The target was a DUF2116 family Zn-ribbon domain-containing protein from unclassified Bacteroidota.

Target sequence: MKERKCLECSEVIYGRSDKKFCSDQCRNTFNNRTNSISNTYIRKVNYIIRKNRKILEESLENSEKDAIRINRKKLIDKGFNFDYYTNIYKTQNNKYYYFSYEYGFTKIDDEYYTVVLRREYLNE

Starting nanobody, numbered sequentially along the chain: QVQLVESGGGLVQAEGSLRLSCLVSGDVKNLGLMGWYRQAPGKQREFVARIAVSGKTLYADSVRGRFTISKDNSKKTLYLQMGSLQPEDTAVYYCRLDDVEPYWGQGTQVTVSS

Predicted structure:
């Protein structure tokens, strides 16, 4: 005899062969938990990128210089995460800028990065 | 396609006031991060003031309390209200619109006589 089991509670299911849950309560519990896991990762990624954006924004807003150079160690100390960004912009001079929304950075050398704002992204 | 045109410069007596304007033309919906810089003859261009996307302002120590930066997105204009002007404020004043490749105006002359 072949038993079909509820995806949430593992109890035996009776009825139609396409039934996946023993009750509406189990279906709702399973769906809510599954949606919560997906939303948690989305929120984690959003938090990382928003933190990166804030670090870049503050660096640019507080500098008197025409172009902002910031030390890599200082970025790391502030909790900057180089693995996450929203997009890449390539200039005609083959320089790559990595953006967290409207603020971006590019590597100068092993110690320093340039921070910029791309005004075009403000219009979206 | 974006152009910056400064105006409002001229000759003014010491302790006087002057208001600079920078009109931004072209496909511009938000002024973004903008600033004023100045260059006296024989000197490097120096920072004067900046206004951020958020509206936060930053001033060089030499002008703090005397100059006020502001912007009006509806008029696409950046302003610099300069008060208590001194001869050392004499320079060509430049408007800057920050971007990956920033835009500069051609400058407006401010001359402060003693």
């Amino acid at each position: 005899m072949k038993e079909r089991k509820c995806l949430e509670c593992s109890e035996v299911i009776y009825g139609r062969s396409d039934k996946k849950f023993c009750s509406d309560q189990c279906r709702n519990t399973f769906n809510n938990r599954t949606n919560s896991i997906s939303n948690t990762y989305i929120r984690k990624v959003n938090y990382i990128i928003r933190k990166n954006r804030k670090i870049l924004e503050e660096s640019l807003e507080n500098s008197e210089k025409d172009a902002i150079r910031i030390n890599r160690k200082k970025l790391i100390d502030k909790g900057f995460n180089f693995d996450y960004y929203t997009n890449i912009y390539k200039t005609q001079n083959n320089k790559y800028y990595y953006f967290s929304y409207e603020y971006g950075f590019t590597k100068i050398d092993d110690e320093y990065y340039t921070v910029v704002l791309r005004r075009e992204y403000l219009n979206e | 396609q974006v152009q910056l045109v400064e105006s409002g410069g001229g000759l003014v007596q010491a302790e006087g006031s002057l208001r600079l304007s920078c009109l931004v033309s072209g496909d511009v919906k938000n002024l973004g991060l903008m600033g004023w810089y100045r260059q006296a003859p024989g000197k490097q261009r120096e920072f004067v003031a900046r206004i951020a996307v958020s509206g936060k302002t930053l001033y060089a120590d030499s002008v703090r309390g005397r100059f006020t930066i502001s912007k009006d997105n509806s008029k696409k204009t950046l302003y610099l209200q300069m008060g208590s002007l001194q001869p050392e404020d004499t320079a060509v004043y430049y408007c800057r619109l920050d971007d990956v490749e920033p835009y500069w105006g051609q400058g407006t002359q401010v001359t402060v006589s003693s």

All structures and binding effects here were predicted by computation, and none is an experimental result.

## Round 1: position 99

The first swap was D to N at position 99, in the binder's CDR3. D99 lay against target R118 and R119 and hydrogen-bonded to the R119 backbone. The change was predicted to be harmful, so the starting design remained the reference. N99 kept the backbone bond and added one to target E120, but lost its packing, while binder V53 came away from target L122. Those losses may have outweighed the new bond.

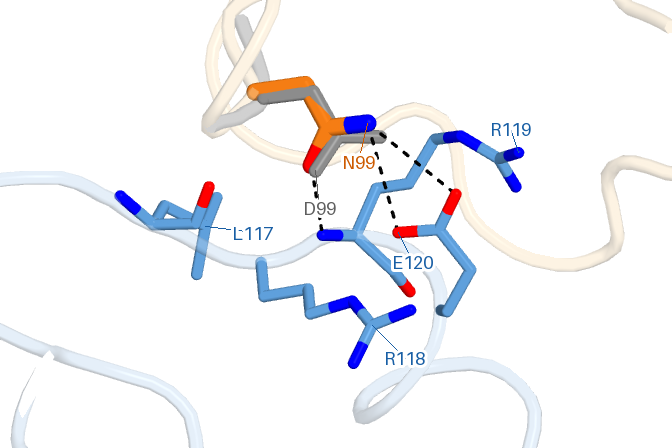
D to N at position 99 near target R118, R119 and E120, with the old side chain gray, the new one orange and target residues blue. Here and below, any dashes link polar atoms that lie close in one sampled model; some don't hold up in repeat predictions, and the text doesn't count them.

## Round 2: position 96

CDR3 residue R96 met target D66 through a salt bridge, packing and a hydrogen bond to its backbone. Swapping R to L at position 96 was predicted to be severely damaging and was rejected. The variant could not be placed reliably on the target. Leucine's side chain has neither a charge nor a hydrogen-bond donor, which probably made it a poor partner for D66.

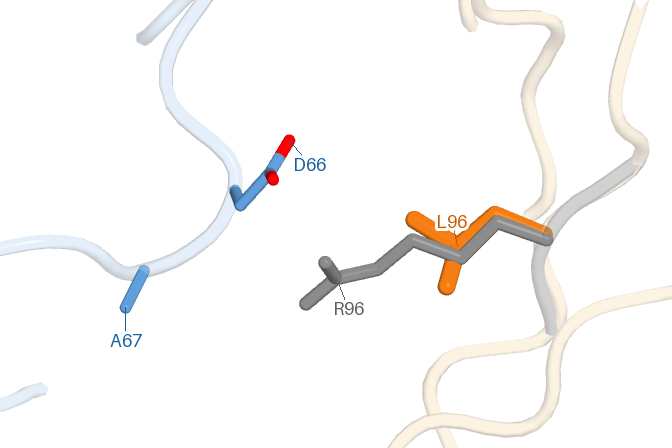
R to L at position 96, overlaid on the reference pose beside target D66 and A67.

## Round 3: position 50

This round changed R to K at position 50, in CDR2, where arginine hydrogen-bonded to the backbone of target L60, S63 and K65. The variant scored above the reference and replaced it. K50 kept only the bonds to L60 and S63. Its compact charged tip may have fitted this turn of the target better, although the contacts alone did not explain the gain.

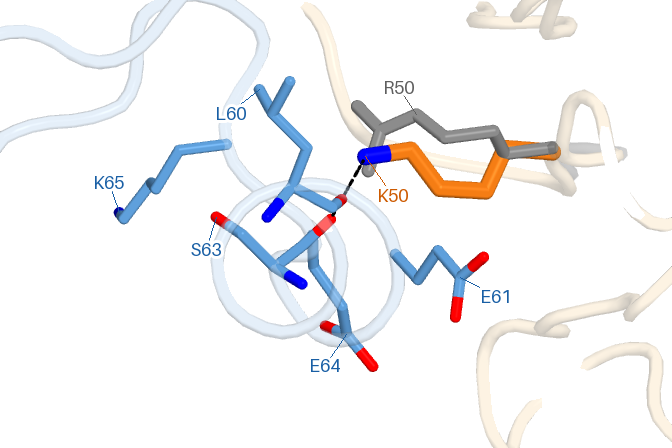
R to K at position 50 beside target L60, S63 and K65.

## Round 4: position 28

In CDR1, V28 rested against target R119. The swap of V to D at position 28 was predicted to be helpful and was carried forward with K50. D28 itself had no lasting contact with the target, but binder D27 gained a salt bridge to R119, and binder K29 settled against R119 and E120. The benefit was probably indirect, from a repositioned loop and more negative charge near the arginine.

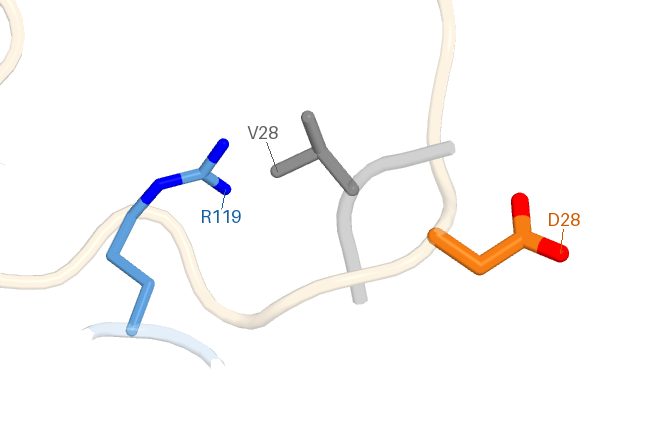
V to D at position 28 near target R119.

## Round 5: position 99

Next came D to G at position 99. In the reference, D99 now had a salt bridge to target R119 as well as packing and the backbone bond. The swap was predicted to be tolerated, and the reference stood.

G99 only grazed target V116 and L117. In the binder's CDR1, D28 took over the R119 salt bridge from D27 and touched target N123, while K29 left R119 and E120 for a backbone bond to N123. This rearrangement may have compensated. Since asparagine had been tried before D28 was present, the two results at position 99 were not directly comparable.

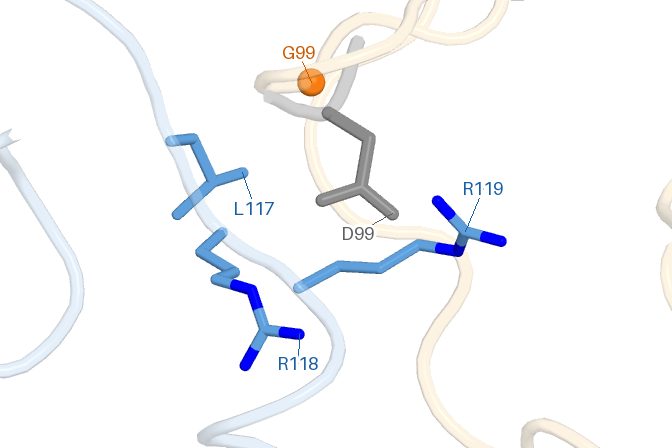
D to G at position 99 near target L117, R118 and R119.

## Round 6: position 59

Y59, in CDR2, only brushed target E64. With Y to K at position 59, the design scored level with the reference and was not kept. K59 was just as marginal a contact, apparently too distant to pair with the glutamate.

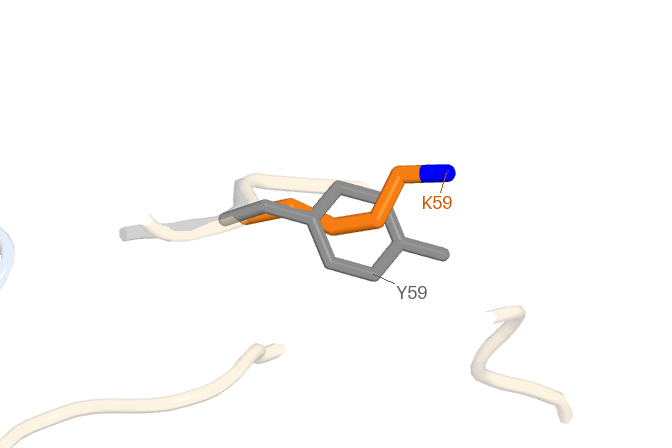
Y to K at position 59, with no target residue near enough to draw.

## Round 7: position 29

The swap was K to D at position 29, where the CDR1 lysine lay against target R119 and E120. The result was far inferior by the score and was discarded. No dependable binding arrangement emerged. An acid directly after binder D27 and D28 may have been repelled by them and by target E120.

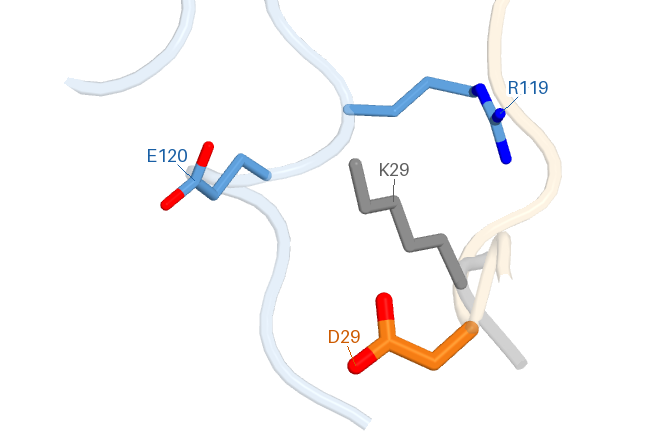
K to D at position 29, overlaid on the reference pose beside target R119 and E120.

## Round 8: position 53

V53, in CDR2, made hydrophobic contact with target L117 and L122. Changing V to T at position 53 was predicted to be harmless but brought no gain, so valine stayed. T53 only skimmed those leucines and target Y103, and binder L33 lost touch with target L60. These small contacts seemed to contribute little.

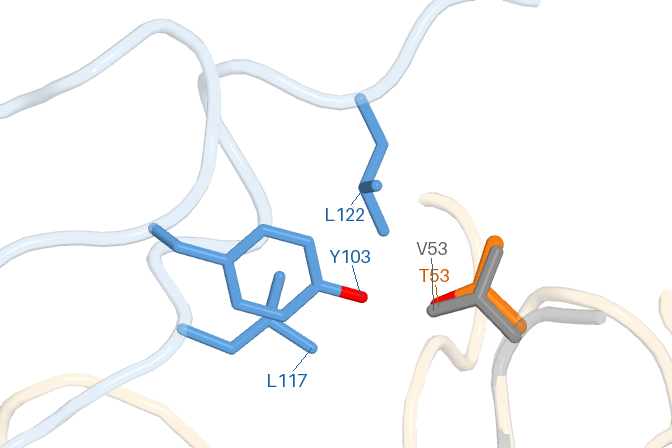
V to T at position 53 among target Y103, L117 and L122.

## Round 9: position 103

The binder's own Y103, in CDR3, had only a faint contact with target R119. Y to F at position 103 scored about even with the reference, which was retained. F103 touched R119 just as lightly, suggesting that the hydroxyl had no important role.

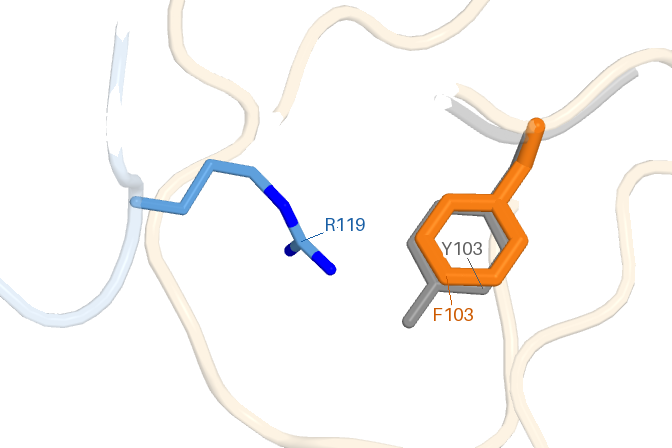
Y to F at binder position 103 near target R119.

## Round 10: position 33

This round put L to F at position 33, a CDR1 site that contacted target L60. The larger residue was predicted to be tolerated and was not adopted. F33 reached target L60, E61, Y103 and L117, and binder K56 gained a salt bridge to E61. There was evidently room for a ring, but why the added contacts brought no benefit was unclear.

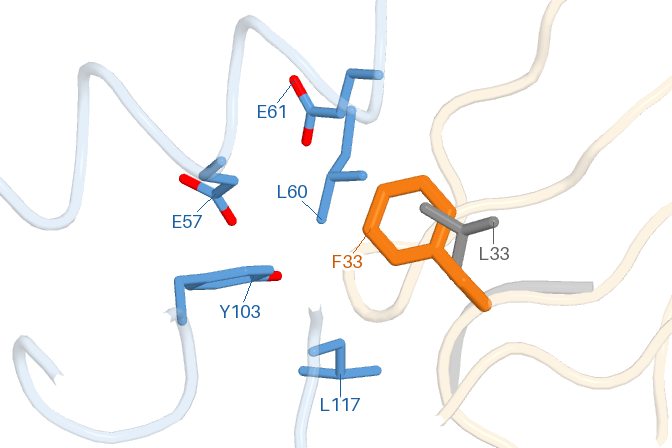
L to F at position 33 among target L60, E61, Y103 and L117.

## Round 11: position 97

L97, in CDR3, sat against target R119. After the swap of L to F at position 97, the design scored below the reference, and leucine was kept. F97 still lay on R119, so the contacts gave no clear explanation. The rigid ring may have fitted less comfortably.

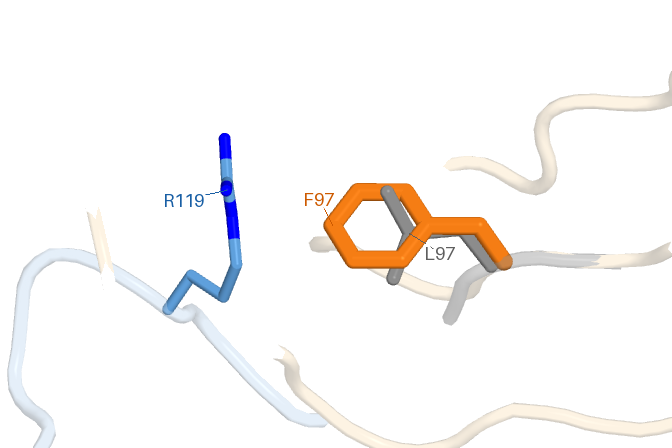
L to F at position 97 beside target R119.

## Round 12: position 103

The swap of Y to E at position 103 replaced the binder tyrosine at the fringe of target R119. It was predicted to be harmless, leaving the reference unchanged. E103 made no persistent target contact. As with phenylalanine, the position appeared too peripheral to matter.

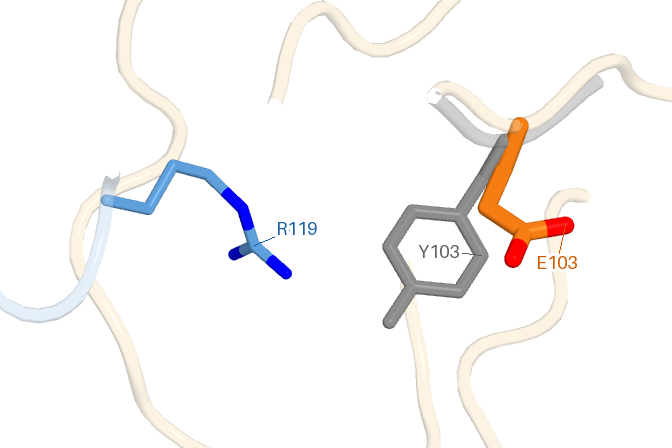
Y to E at binder position 103 near target R119.

## Round 13: position 59

Y to G at position 59 removed the side chain from a residue with only a glancing contact to target E64. The score was essentially unchanged, and tyrosine stayed. G59 still brushed E64, which together with the lysine result suggested that the side chain contributed little.

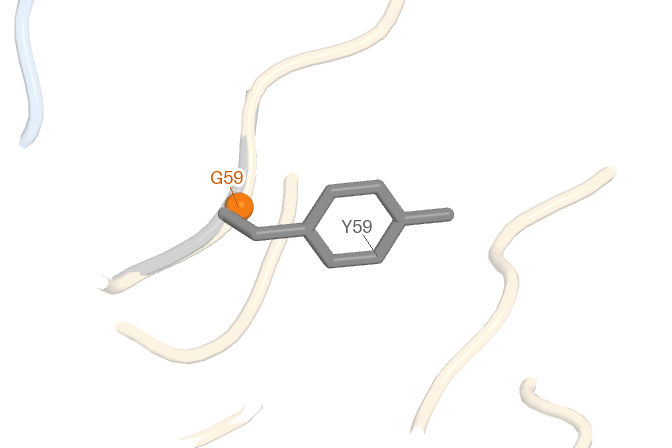
Y to G at position 59, with no target residue within drawing range.

## Round 14: position 96

Here the swap was R to K at position 96. In the reference, R96 leaned on target D66 and hydrogen-bonded to its backbone. Lysine was predicted to be tolerated but did not displace arginine. K96 lost the packing and kept the bond. Set against the leucine result, this suggested that the site needed a positively charged hydrogen-bond donor.

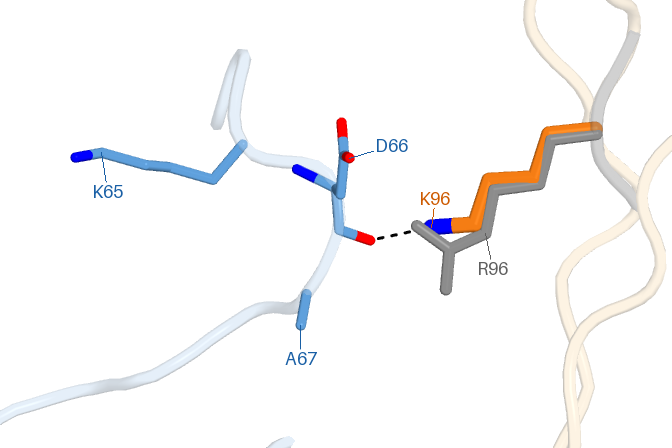
R to K at position 96 beside target K65, D66 and A67.

## Round 15: position 29

K29, which rested on target R119 and E120, underwent the swap K to N at position 29. The variant scored on a par with the reference and was set aside. N29 stayed against R119, bonded to it through the backbone, and hydrogen-bonded to target N123. Positive charge therefore seemed dispensable, and the similarly sized aspartate had probably suffered from its negative charge.

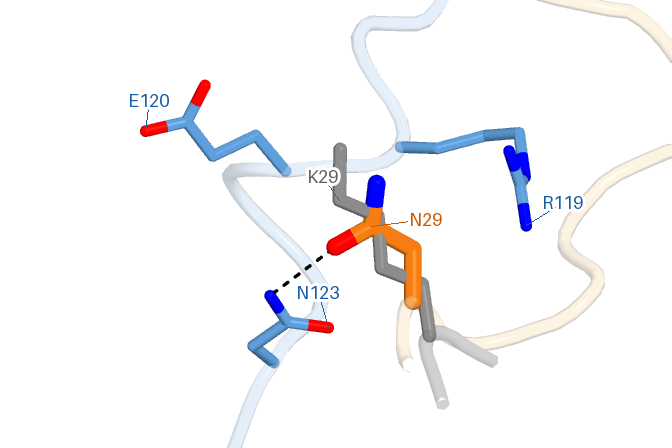
K to N at position 29 near target R119, E120 and N123.

## Round 16: position 53

V to R at position 53 replaced the valine lying on target L117 and L122. This was predicted to be harmless, and the reference held. R53 kept contact with L122, hydrogen-bonded to the target N123 backbone and formed a salt bridge with target E124. Meanwhile, binder D99 lost its salt bridge to target R119, so gains and losses may have cancelled.

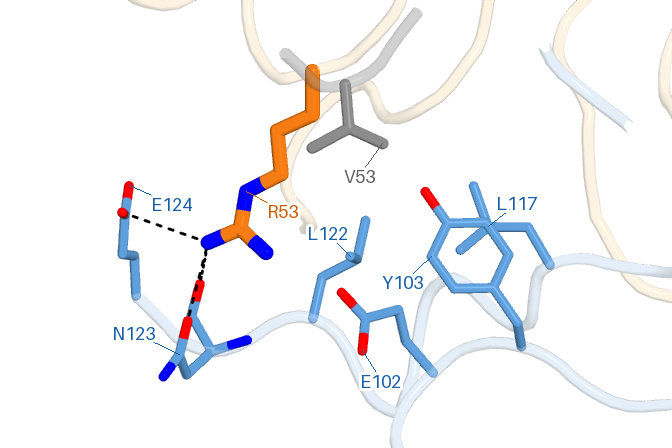
V to R at position 53 near target L117, L122, N123 and E124.

## Round 17: position 98

D98, in CDR3, made only slight contact with target L60 and R119. The swap of D to F at position 98 was predicted to be advantageous, and the variant became the reference. F98 settled against target D66 and I68. Binder framework residue Y37 gained hydrogen bonds to the backbone of target E64 and K65, and binder V100 gained contact with target V116. The ring probably covered hydrophobic surface that aspartate could not use, while removing a negative charge near D66.

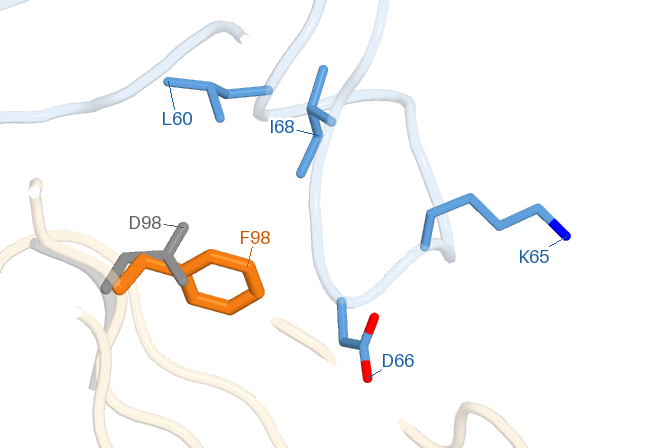
D to F at position 98 among target L60, K65, D66 and I68.

## Round 18: position 98

F to P at position 98 replaced the ring lying on target D66 and I68. The variant scored far below the reference, so F98 stayed. Its placement on the target was uncertain. Lost packing alone was an unlikely cause, since aspartate had also lacked it. Proline, with its restricted backbone and missing amide hydrogen, may have distorted CDR3.

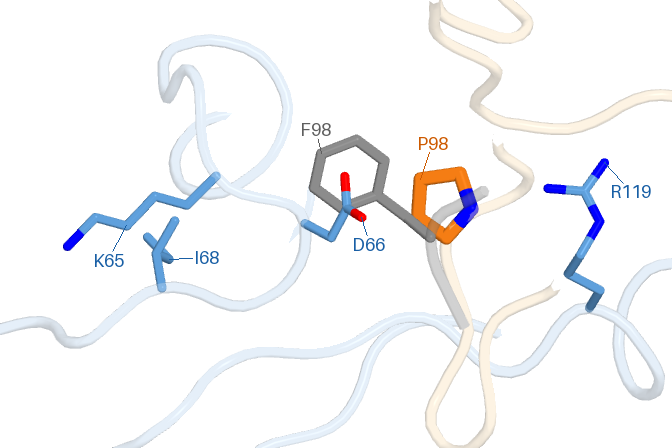
F to P at position 98, overlaid on the reference pose near target K65, D66, I68 and R119.

## What the predictions favored

The best design came from round 17 and was far superior to the start by the score, with a confidently modelled interface. It carried R to K at position 50, V to D at position 28 and D to F at position 98.

Final sequence: QVQLVESGGGLVQAEGSLRLSCLVSGDDKNLGLMGWYRQAPGKQREFVAKIAVSGKTLYADSVRGRFTISKDNSKKTLYLQMGSLQPEDTAVYYCRLFDVEPYWGQGTQVTVSS

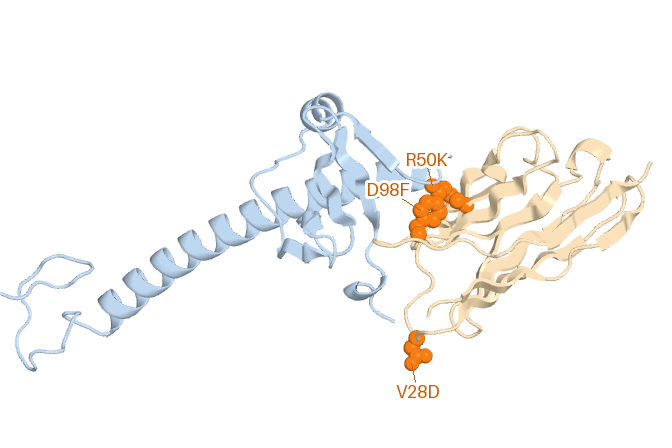
The final complex, with the target pale blue, the binder pale orange and the side chains changed from the start as orange spheres.

The predictions favored a binder that gripped two parts of the target. Along target L60 to I68, they favored hydrogen-bond donors facing the backbone: lysine at binder position 50, and arginine or lysine at 96. Phenylalanine at 98 added hydrophobic packing on I68. Binder Y37, F47 and W104 supported this side but were never varied.

Around target R119, the predictions favored nearby acids at binder positions 27, 28 and 99, although glycine was tolerated at 99 with D28 present. They also favored leucine at 97 and lysine or asparagine at 29. Binder V100, like D27, was untested, and it paired its backbone with the target strand at L117.

Binder positions 33, 53, 59 and 103 accepted every replacement tried without a predicted gain, even when contacts were added. The predictions argued most strongly against leucine at 96, aspartate at 29 and proline at 98, and also against phenylalanine at 97 and, in the starting design, asparagine at 99.